# Reshaping an antibody interface against PRTRC system protein C

The target is PRTRC system protein C, or possibly one domain of it: MPATIYSIIKEFYAEIHGHPVKARIISPIQDENTFTFQVSSYFKKNSDSEANVPASTFTSYANAERHLFGYLEAFQNTIDLGGDVAPGVNF

The starting antibody Fv, with heavy-chain and light-chain variable domains: VH: QVQLVQSGAEVKKPGASVKVSCKAFGYDIDFYALHWVRQAPGQGLEWVGWIYPEYDLTNYAQKFQGRVTMTRDTSISTAYMELSRLRSDDTAVYYCARSIYTYSGSRYLDYWGQGTMVTVSS VL: DIQMTQSPSSVSASVGDRVTIACRASQSISKYLNWYQQRPGKAPQLLIYAASTLQSGVPSRFSGSGSGTDFTLTINSLQPEDFATYYCQQFVRVTSTFGGGTKLEIK

Computed backbone of the complex, before any changes:
Amino acid sequence: MPATIYSIIKEFYAEIHGHPVKARIISPIQDENTFTFQVSSYFKKNSDSEANVPASTFTSYANAERHLFGYLEAFQNTIDLGGDVAPGVNF
Amino acid sequence: QVQLVQSGAEVKKPGASVKVSCKAFGYDIDFYALHWVRQAPGQGLEWVGWIYPEYDLTNYAQKFQGRVTMTRDTSISTAYMELSRLRSDDTAVYYCARSIYTYSGSRYLDYWGQGTMVTVSS
Amino acid sequence: DIQMTQSPSSVSASVGDRVTIACRASQSISKYLNWYQQRPGKAPQLLIYAASTLQSGVPSRFSGSGSGTDFTLTINSLQPEDFATYYCQQFVRVTSTFGGGTKLEIK
Repeated sequence: MPATIYSIIKEFYAEIHGHPVKARIISPIQDENTFTFQVSSYFKKNSDSEANVPASTFTSYANAERHLFGYLEAFQNTIDLGGDVAPGVNF
Repeated sequence: QVQLVQSGAEVKKPGASVKVSCKAFGYDIDFYALHWVRQAPGQGLEWVGWIYPEYDLTNYAQKFQGRVTMTRDTSISTAYMELSRLRSDDTAVYYCARSIYTYSGSRYLDYWGQGTMVTVSS
Repeated sequence: DIQMTQSPSSVSASVGDRVTIACRASQSISKYLNWYQQRPGKAPQLLIYAASTLQSGVPSRFSGSGSGTDFTLTINSLQPEDFATYYCQQFVRVTSTFGGGTKLEIK
């Protein structure tokens, strides 16, 4: 199977209450209509909860970016409410 | 075009519960926070809380903590607010509204439902 | 909770007048203040967000200013459709509060 090669379309870096969160939007070269966002951390409602893993693949860049920023807002709000951080995608 | 359509007026007795629905058209409700705001007759706007439907994440004003529950059914693009142990001062129009989050961190309510009158009387 | 105090609670004015409405926060909210207009029997509509940014479609006779704790909505050259109630709203963290409202009535 040949390698899947991705373009990294845009990178973001956020500090959410002191937690560094890397984010990016990638797209496979051979599938121009697929855009996936990735985050280096997920959020949890509390230490006993499962991580909130986002739906992260979309058919347009604009939709991928909107949903990434919606996830980061929810992340920030959760940490403000006493939530916790979990490992995300390693990159 | 974005539209929020709410359920019809309700008349309830003290001690009962009410559940108001808010159906979203023209956008994916999973990806925006939705707020509930109420307005008693002749009074100002009062924030009740918000929900992030995708994550079922909620936060309520302290005044409503323990009496309000916000939920959603994303399969029908609908959010709900349930208020229990009703009393006469809960008589109000209840609005749902979509929240926008900008890259600068600003948040505001850009589209509002038509409102649902809830009357609590003996 | 952050308390929002609006003044005046009501004002009478004529078409063509300039009106200024104030909103004060009990603690700094930076620029995270919004203004809404509510006509009788209708849902509120966003006018201004981030203290001074006009929402798309809002006439330029509306302007907002301020930062920190003190904010102002100004309406230049009032039109008949501007007679309504105006609310400020803070939304700086995980909770939100509205001011008590300012009712603008025709003189």

The antibody sits along a target helix that presents charged and polar side chains, including Glu65, Arg66, Glu73, Asn77 and Asp80, among hydrophobic ones such as Phe69, Ala74 and Leu81. The heavy-chain loops make most of the contacts, with CDR-H2 also reaching target Phe43, Lys45 and Asn52. The light chain contributes through CDR-L3, near target Asp80.

Residues are numbered sequentially along each chain, without an antibody numbering scheme. All structures and outcomes here are computed, and none has been measured experimentally. Each round modifies the baseline, meaning the best design so far, and is judged against it.

## Round 1: Heavy-chain F31I + Y101E

With F31I + Y101E, affinity for the target is predicted to decrease sharply. In the baseline, heavy-chain Phe31 rests against target His67, and heavy-chain Tyr101 against target Glu73.

The variant cannot be placed reliably on the target, so its contacts are unknown. A glutamate beside Glu73 could be repelled, and isoleucine lacks the flat ring that suits a histidine neighbour, but the two effects cannot be separated. Neither substitution is kept.

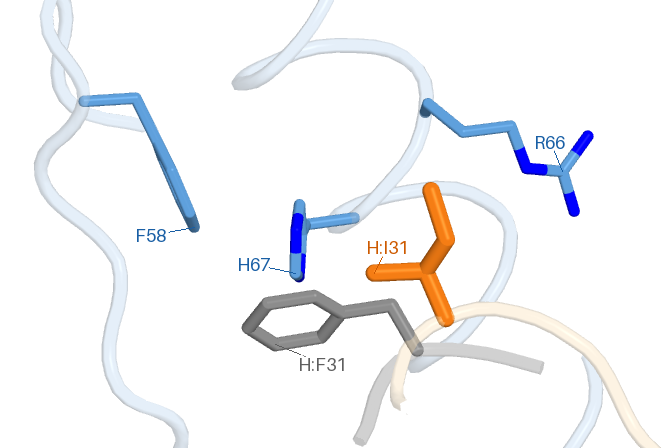
Heavy-chain F31I, with the old side chain in gray, the new one in orange, and target Phe58, Arg66 and His67 in blue. The close-ups each come from a single predicted structure, whose polar contacts are dashed; the text counts only contacts that most of the models share.

## Round 2: Heavy-chain Y55R

Y55R sends predicted affinity far down. Heavy-chain Tyr55, in CDR-H2, nestles among target Phe43, Asn52, Tyr71 and Ala74, whereas the arginine variant yields no trustworthy binding geometry. This partly aromatic patch probably offers little compensation for stripping water from a charged group. The baseline stands.

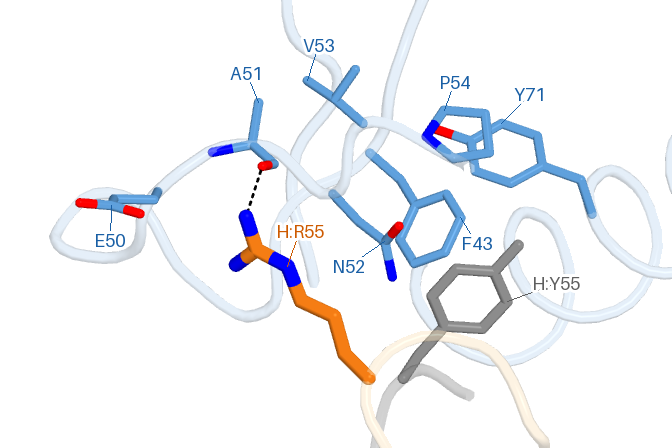
Heavy-chain Y55R among target residues including Phe43, Asn52 and Tyr71.

## Round 3: Heavy-chain L57Y + R107I

L57Y + R107I seems to hurt modelled binding badly. Heavy-chain Leu57 lies against target Lys45 and Ala74. Heavy-chain Arg107, in CDR-H3, leans on target Glu73, forms a salt bridge with it and hydrogen-bonds to target Asn77.

How the variant would sit is uncertain. Isoleucine cannot supply arginine's polar interactions, and tyrosine may crowd the space that leucine occupies, so either could be responsible. Both are dropped.

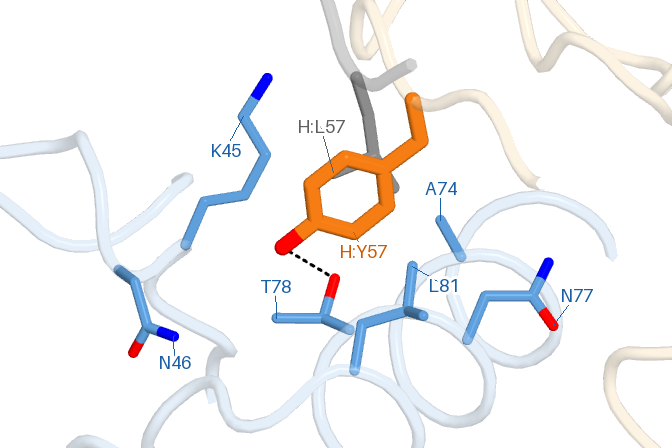
Heavy-chain L57Y near target Lys45, Ala74, Thr78 and Leu81.

## Round 4: Heavy-chain Y101A + R107W

With Y101A + R107W, affinity is expected to fall steeply. Both original side chains contact target Glu73, and no dependable complex emerges once they are replaced. Alanine removes a ring, while tryptophan exchanges a positive charge for bulk, plausibly leaving Glu73 poorly partnered. The baseline is unchanged.

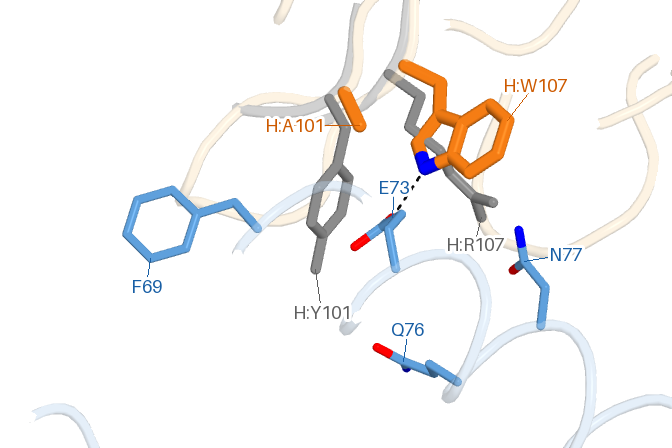
Heavy-chain Y101A + R107W with target Phe69, Glu73, Gln76 and Asn77.

## Round 5: Heavy-chain Y103P

Y103P leaves predicted affinity roughly flat. Heavy-chain Tyr103 hydrogen-bonds to target Glu65 and lies against target Phe69. Proline keeps the Phe69 contact but gives up the hydrogen bond, and heavy-chain Leu57 slips away from target Ala74.

The bond to Glu65 therefore appears dispensable, perhaps because water can satisfy the glutamate equally well. With no gain, Tyr103 stays.

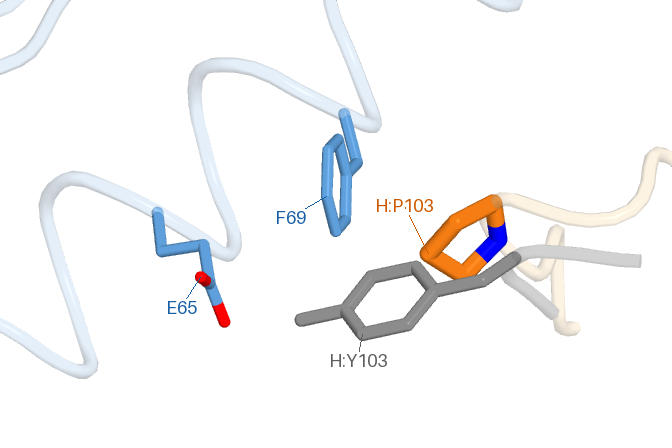
Heavy-chain Y103P beside target Glu65 and Phe69.

## Round 6: Heavy-chain Y101R

Y101R seems to hurt predicted binding. Heavy-chain Tyr101 touches target Glu73, so a positive charge might look complementary, yet the variant has no reliably modelled position. Heavy-chain Arg107 already pairs with that glutamate, and another arginine may add repulsion while sacrificing a useful ring. The substitution is discarded.

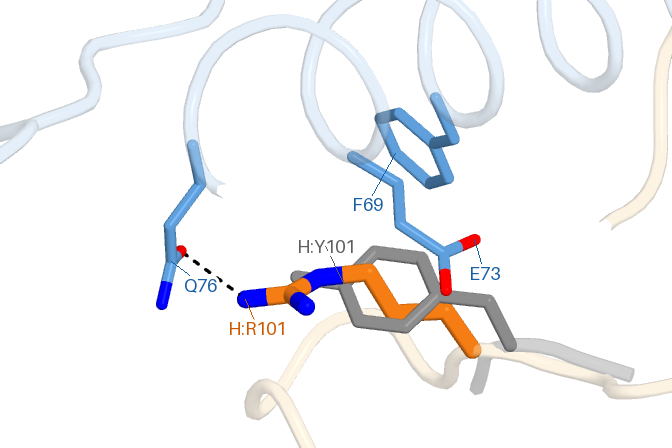
Heavy-chain Y101R with target Phe69, Glu73 and Gln76.

## Round 7: Heavy-chain Y55F

With Y55F, affinity for the target is predicted to increase. Without its hydroxyl, the ring retains target Phe43, Asn52 and Tyr71, leaves Ala74, and reaches Val53 and Pro54 in the target loop.

Its neighbours adjust too. Heavy-chain Tyr52 stops pressing against target Glu73 and gains a hydrogen bond to the backbone of target Tyr71, while heavy-chain Leu57 moves from target Ala74 to Phe43. Together with the arginine result, this suggests that the patch prefers a nonpolar ring. Y55F enters the baseline.

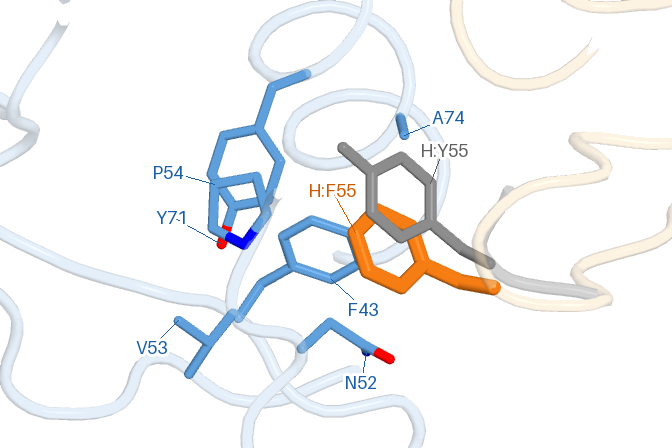
Heavy-chain Y55F among target Phe43, Asn52, Val53, Pro54, Tyr71 and Ala74.

## Round 8: Heavy-chain S99N + Y101F

S99N + Y101F moves predicted affinity up. Heavy-chain Ser99 only grazes target Glu73, whereas the longer asparagine hydrogen-bonds to it. Heavy-chain Tyr101 contacts Glu73 and makes a backbone hydrogen bond to target Arg66. Phenylalanine loses that bond but settles across target Phe69, Leu72, Glu73 and Gln76.

The added polar partner and the broader packing are both plausible benefits, though neither is tested alone. Both substitutions are carried forward.

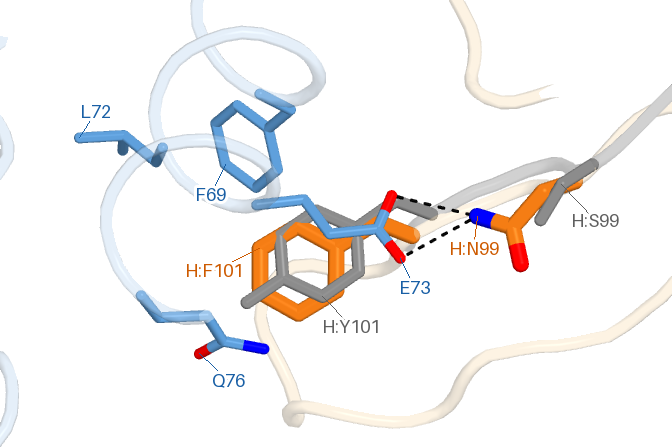
Heavy-chain S99N + Y101F with target Phe69, Leu72, Glu73 and Gln76.

## Round 9: Heavy-chain D30T

D30T seems to help modelled binding. Heavy-chain position 30, in CDR-H1, has only marginal contact with target His67 as either aspartate or threonine. Elsewhere, heavy-chain Glu54 comes to rest against target Pro54, and heavy-chain Tyr32 loses its packing with target Arg66.

These contacts do not clearly explain the gain, which may be an indirect effect of removing a charge or shifting the loop. D30T joins the baseline.

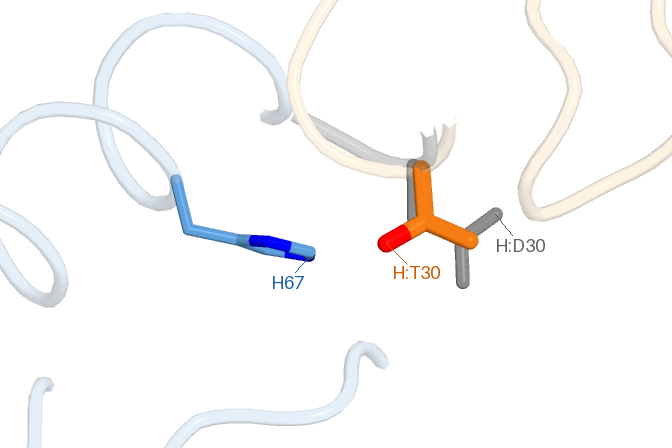
Heavy-chain D30T beside target His67.

## Round 10: Heavy-chain L57R

With L57R, affinity is expected to decrease greatly. Heavy-chain Leu57 makes a hydrophobic contact with target Phe43. Arginine trades this for a hydrogen bond to target Thr78 and brings its positive charge close to target Lys45. Heavy-chain Glu54 and Phe101 also lose their respective contacts with target Pro54 and Leu72.

Repulsion and lost packing probably outweigh the new bond. Leu57 is retained.

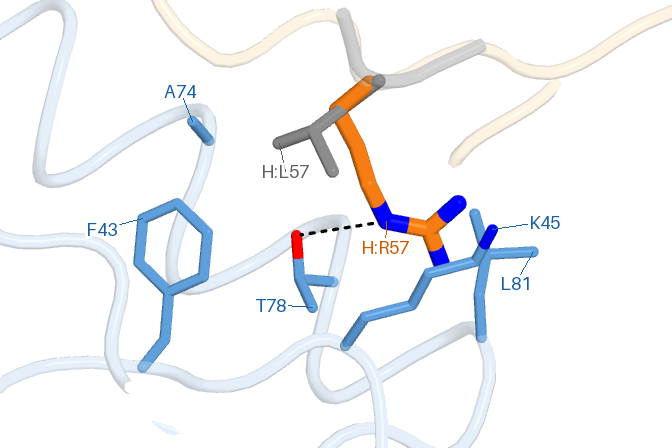
Heavy-chain L57R near target Phe43, Lys45 and Thr78.

## Round 11: Heavy-chain F55L + Y103A

F55L + Y103A brings computed affinity down sharply. Leucine at heavy-chain position 55 still meets target Phe43 and Tyr71 but misses Asn52, Val53 and Pro54. Alanine at heavy-chain position 103 keeps target Phe69 and loses Glu65. Meanwhile, heavy-chain Glu54 shifts its packing from target Pro54 to His67, and heavy-chain Tyr32 regains target Arg66.

Since position 103 tolerates proline, the lost ring at 55 is the likelier cause, although this pairing cannot prove it. Neither is kept.

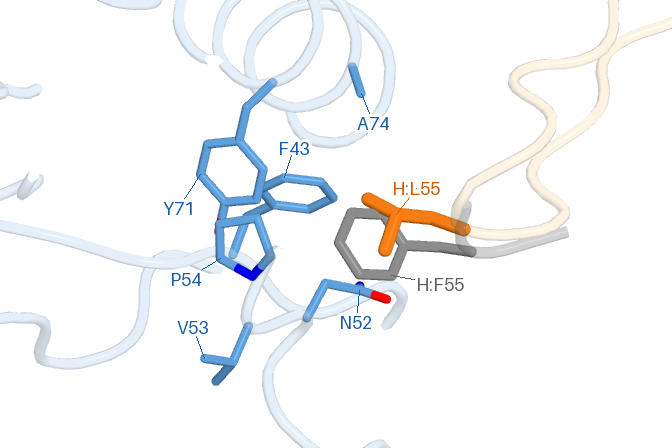
Heavy-chain F55L among target Phe43, Asn52, Val53, Pro54 and Tyr71.

## Round 12: Heavy-chain Y52L

Y52L seems to do severe harm to predicted binding. Heavy-chain Tyr52 lies over target Gly70 and Ala74 and hydrogen-bonds to the target backbone at Gly70 and Tyr71. Leucine preserves only the Ala74 contact.

Glycine and alanine leave a shallow hollow on a helix, letting a ring approach the backbone. Leucine probably fits this hollow less well, and it has no hydroxyl to bond with. Tyr52 remains.

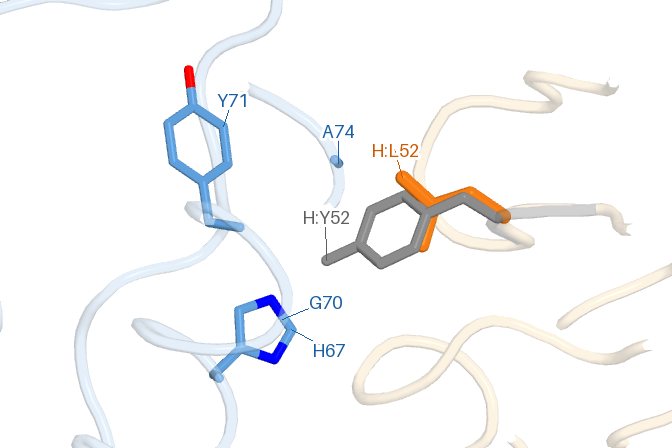
Heavy-chain Y52L with target His67, Gly70, Tyr71 and Ala74.

## Round 13: Heavy-chain Y103F + light-chain F91Y

With Y103F + F91Y, predicted affinity stays about where it is. Heavy-chain Phe103 still touches target Glu65 and Phe69 but cannot hydrogen-bond to the glutamate. Light-chain Phe91 only brushes target Glu73, whereas tyrosine there hydrogen-bonds to target Asn77.

Target Arg66 gains packing from heavy-chain Tyr32 and a backbone hydrogen bond from heavy-chain Phe101, while heavy-chain Glu54 leaves target Pro54. The effects may cancel, or each may be small. The baseline is kept.

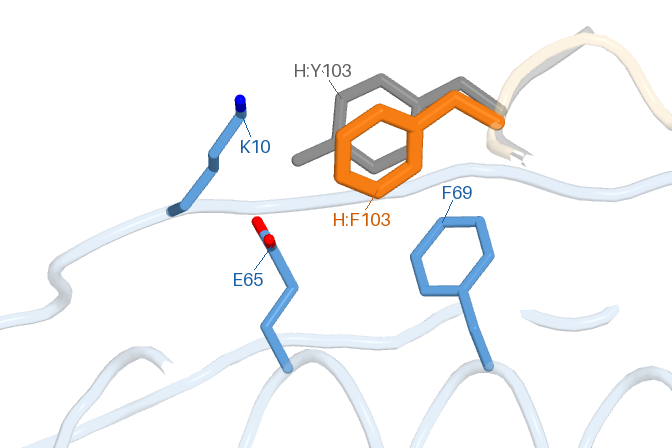
Heavy-chain Y103F near target Lys10, Glu65 and Phe69.

## Round 14: Heavy-chain R107Q

R107Q drives predicted affinity far down. Glutamine scarcely reaches target Glu73 and Asn77, so arginine's salt bridge and hydrogen bond disappear. Heavy-chain Tyr52 also abandons target Gly70 and Tyr71 to bond with and lean on Glu73, and heavy-chain Tyr32 returns to target Arg66.

Unlike rounds 3 and 4, this round isolates position 107. It suggests that polarity alone cannot replace arginine's reach and charge, so Arg107 stays.

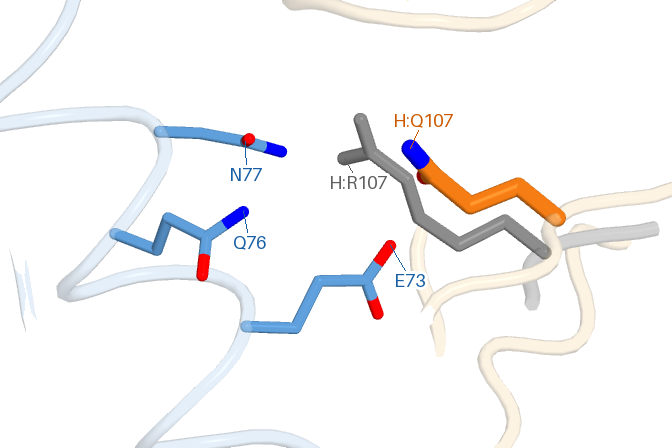
Heavy-chain R107Q with target Glu73, Gln76 and Asn77.

## Round 15: Heavy-chain E54Q

E54Q seems to weaken modelled binding greatly. Heavy-chain Glu54 rests against target Pro54 and hydrogen-bonds to target His67 and the backbone of target Ala55. Glutamine retains only the His67 bond.

The side chains are similar in size, but a carboxylate accepts hydrogen bonds through both oxygens, whereas an amide replaces one with a donor. That may prevent glutamine from bridging the target's loop and helix. The substitution is dropped.

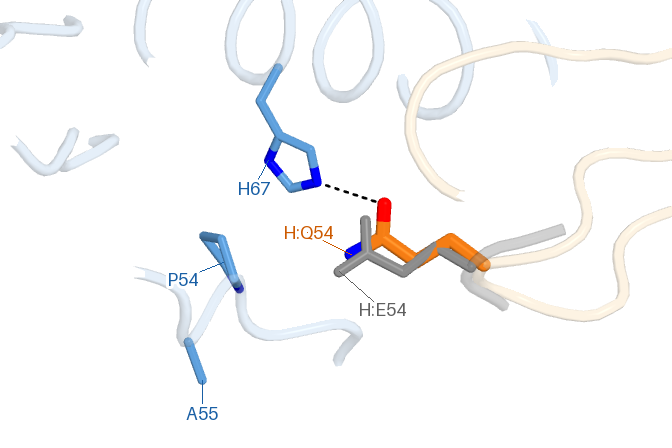
Heavy-chain E54Q beside target Pro54, Ala55 and His67.

## Round 16: Heavy-chain F31Y

With F31Y, affinity for the target is predicted to decrease. In the current baseline, heavy-chain Phe31 fits among target Phe58, Asn63, Arg66 and His67. Tyrosine loses the Arg66 contact and gains no hydrogen bond to the target. Its hydroxyl may displace the ring or be partly buried without a partner. Phe31 is retained.

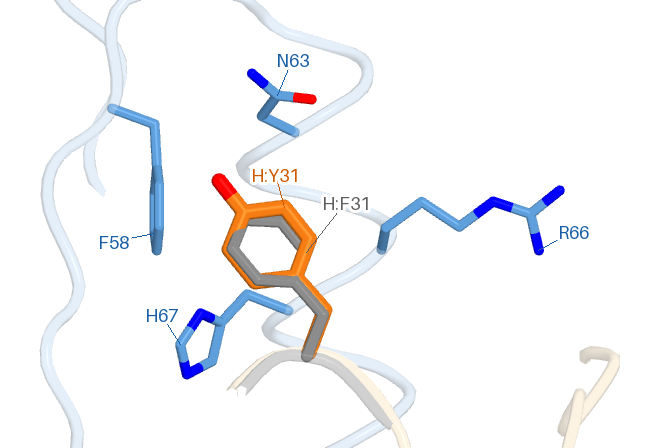
Heavy-chain F31Y among target Phe58, Asn63, Arg66 and His67.

## The resulting design

The best design carries heavy-chain D30T + Y55F + S99N + Y101F and an unchanged light chain. It is predicted to bind far better than the starting antibody, and its interface is modelled with confidence.

Its sequence: VH: QVQLVQSGAEVKKPGASVKVSCKAFGYDITFYALHWVRQAPGQGLEWVGWIYPEFDLTNYAQKFQGRVTMTRDTSISTAYMELSRLRSDDTAVYYCARNIFTYSGSRYLDYWGQGTMVTVSS VL: DIQMTQSPSSVSASVGDRVTIACRASQSISKYLNWYQQRPGKAPQLLIYAASTLQSGVPSRFSGSGSGTDFTLTINSLQPEDFATYYCQQFVRVTSTFGGGTKLEIK

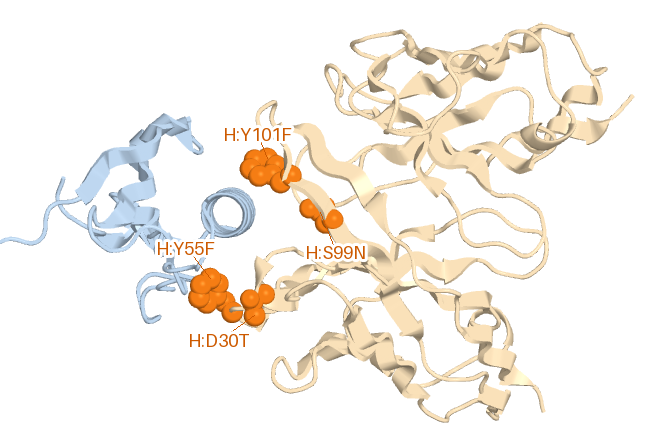
The whole final complex, with the target in pale blue, the antibody in pale orange and the side chains that differ from the start as orange spheres.

## What this target wants from a binder

The predictions favor nonpolar rings around a few well-placed polar groups. Phenylalanine suits heavy-chain position 55, between target Phe43, Tyr71 and the Asn52 to Pro54 loop, and heavy-chain position 31, beside target Phe58 and His67. Heavy-chain Phe101 covers the helix from target Phe69 to Gln76, although its benefit is seen only together with heavy-chain Asn99.

The favored polar anchors are heavy-chain Arg107 for target Glu73 and Asn77, heavy-chain Tyr52 for the helix backbone, and heavy-chain Glu54 for target Ala55 and His67. Threonine is preferred to aspartate at heavy-chain position 30, for unclear reasons, while heavy-chain position 103 appears tolerant. Heavy-chain Trp50 and Asn59 and light-chain Arg93 and Val94 cover the area around target Asn77, Asp80 and Leu81, but their importance is untested.

On the heavy chain, the predictions argue against arginine at 55, 57 or 101, against an added hydroxyl at 31 or 55, against giving up the ring at 52 and probably at 55, and against neutralizing Glu54 or Arg107.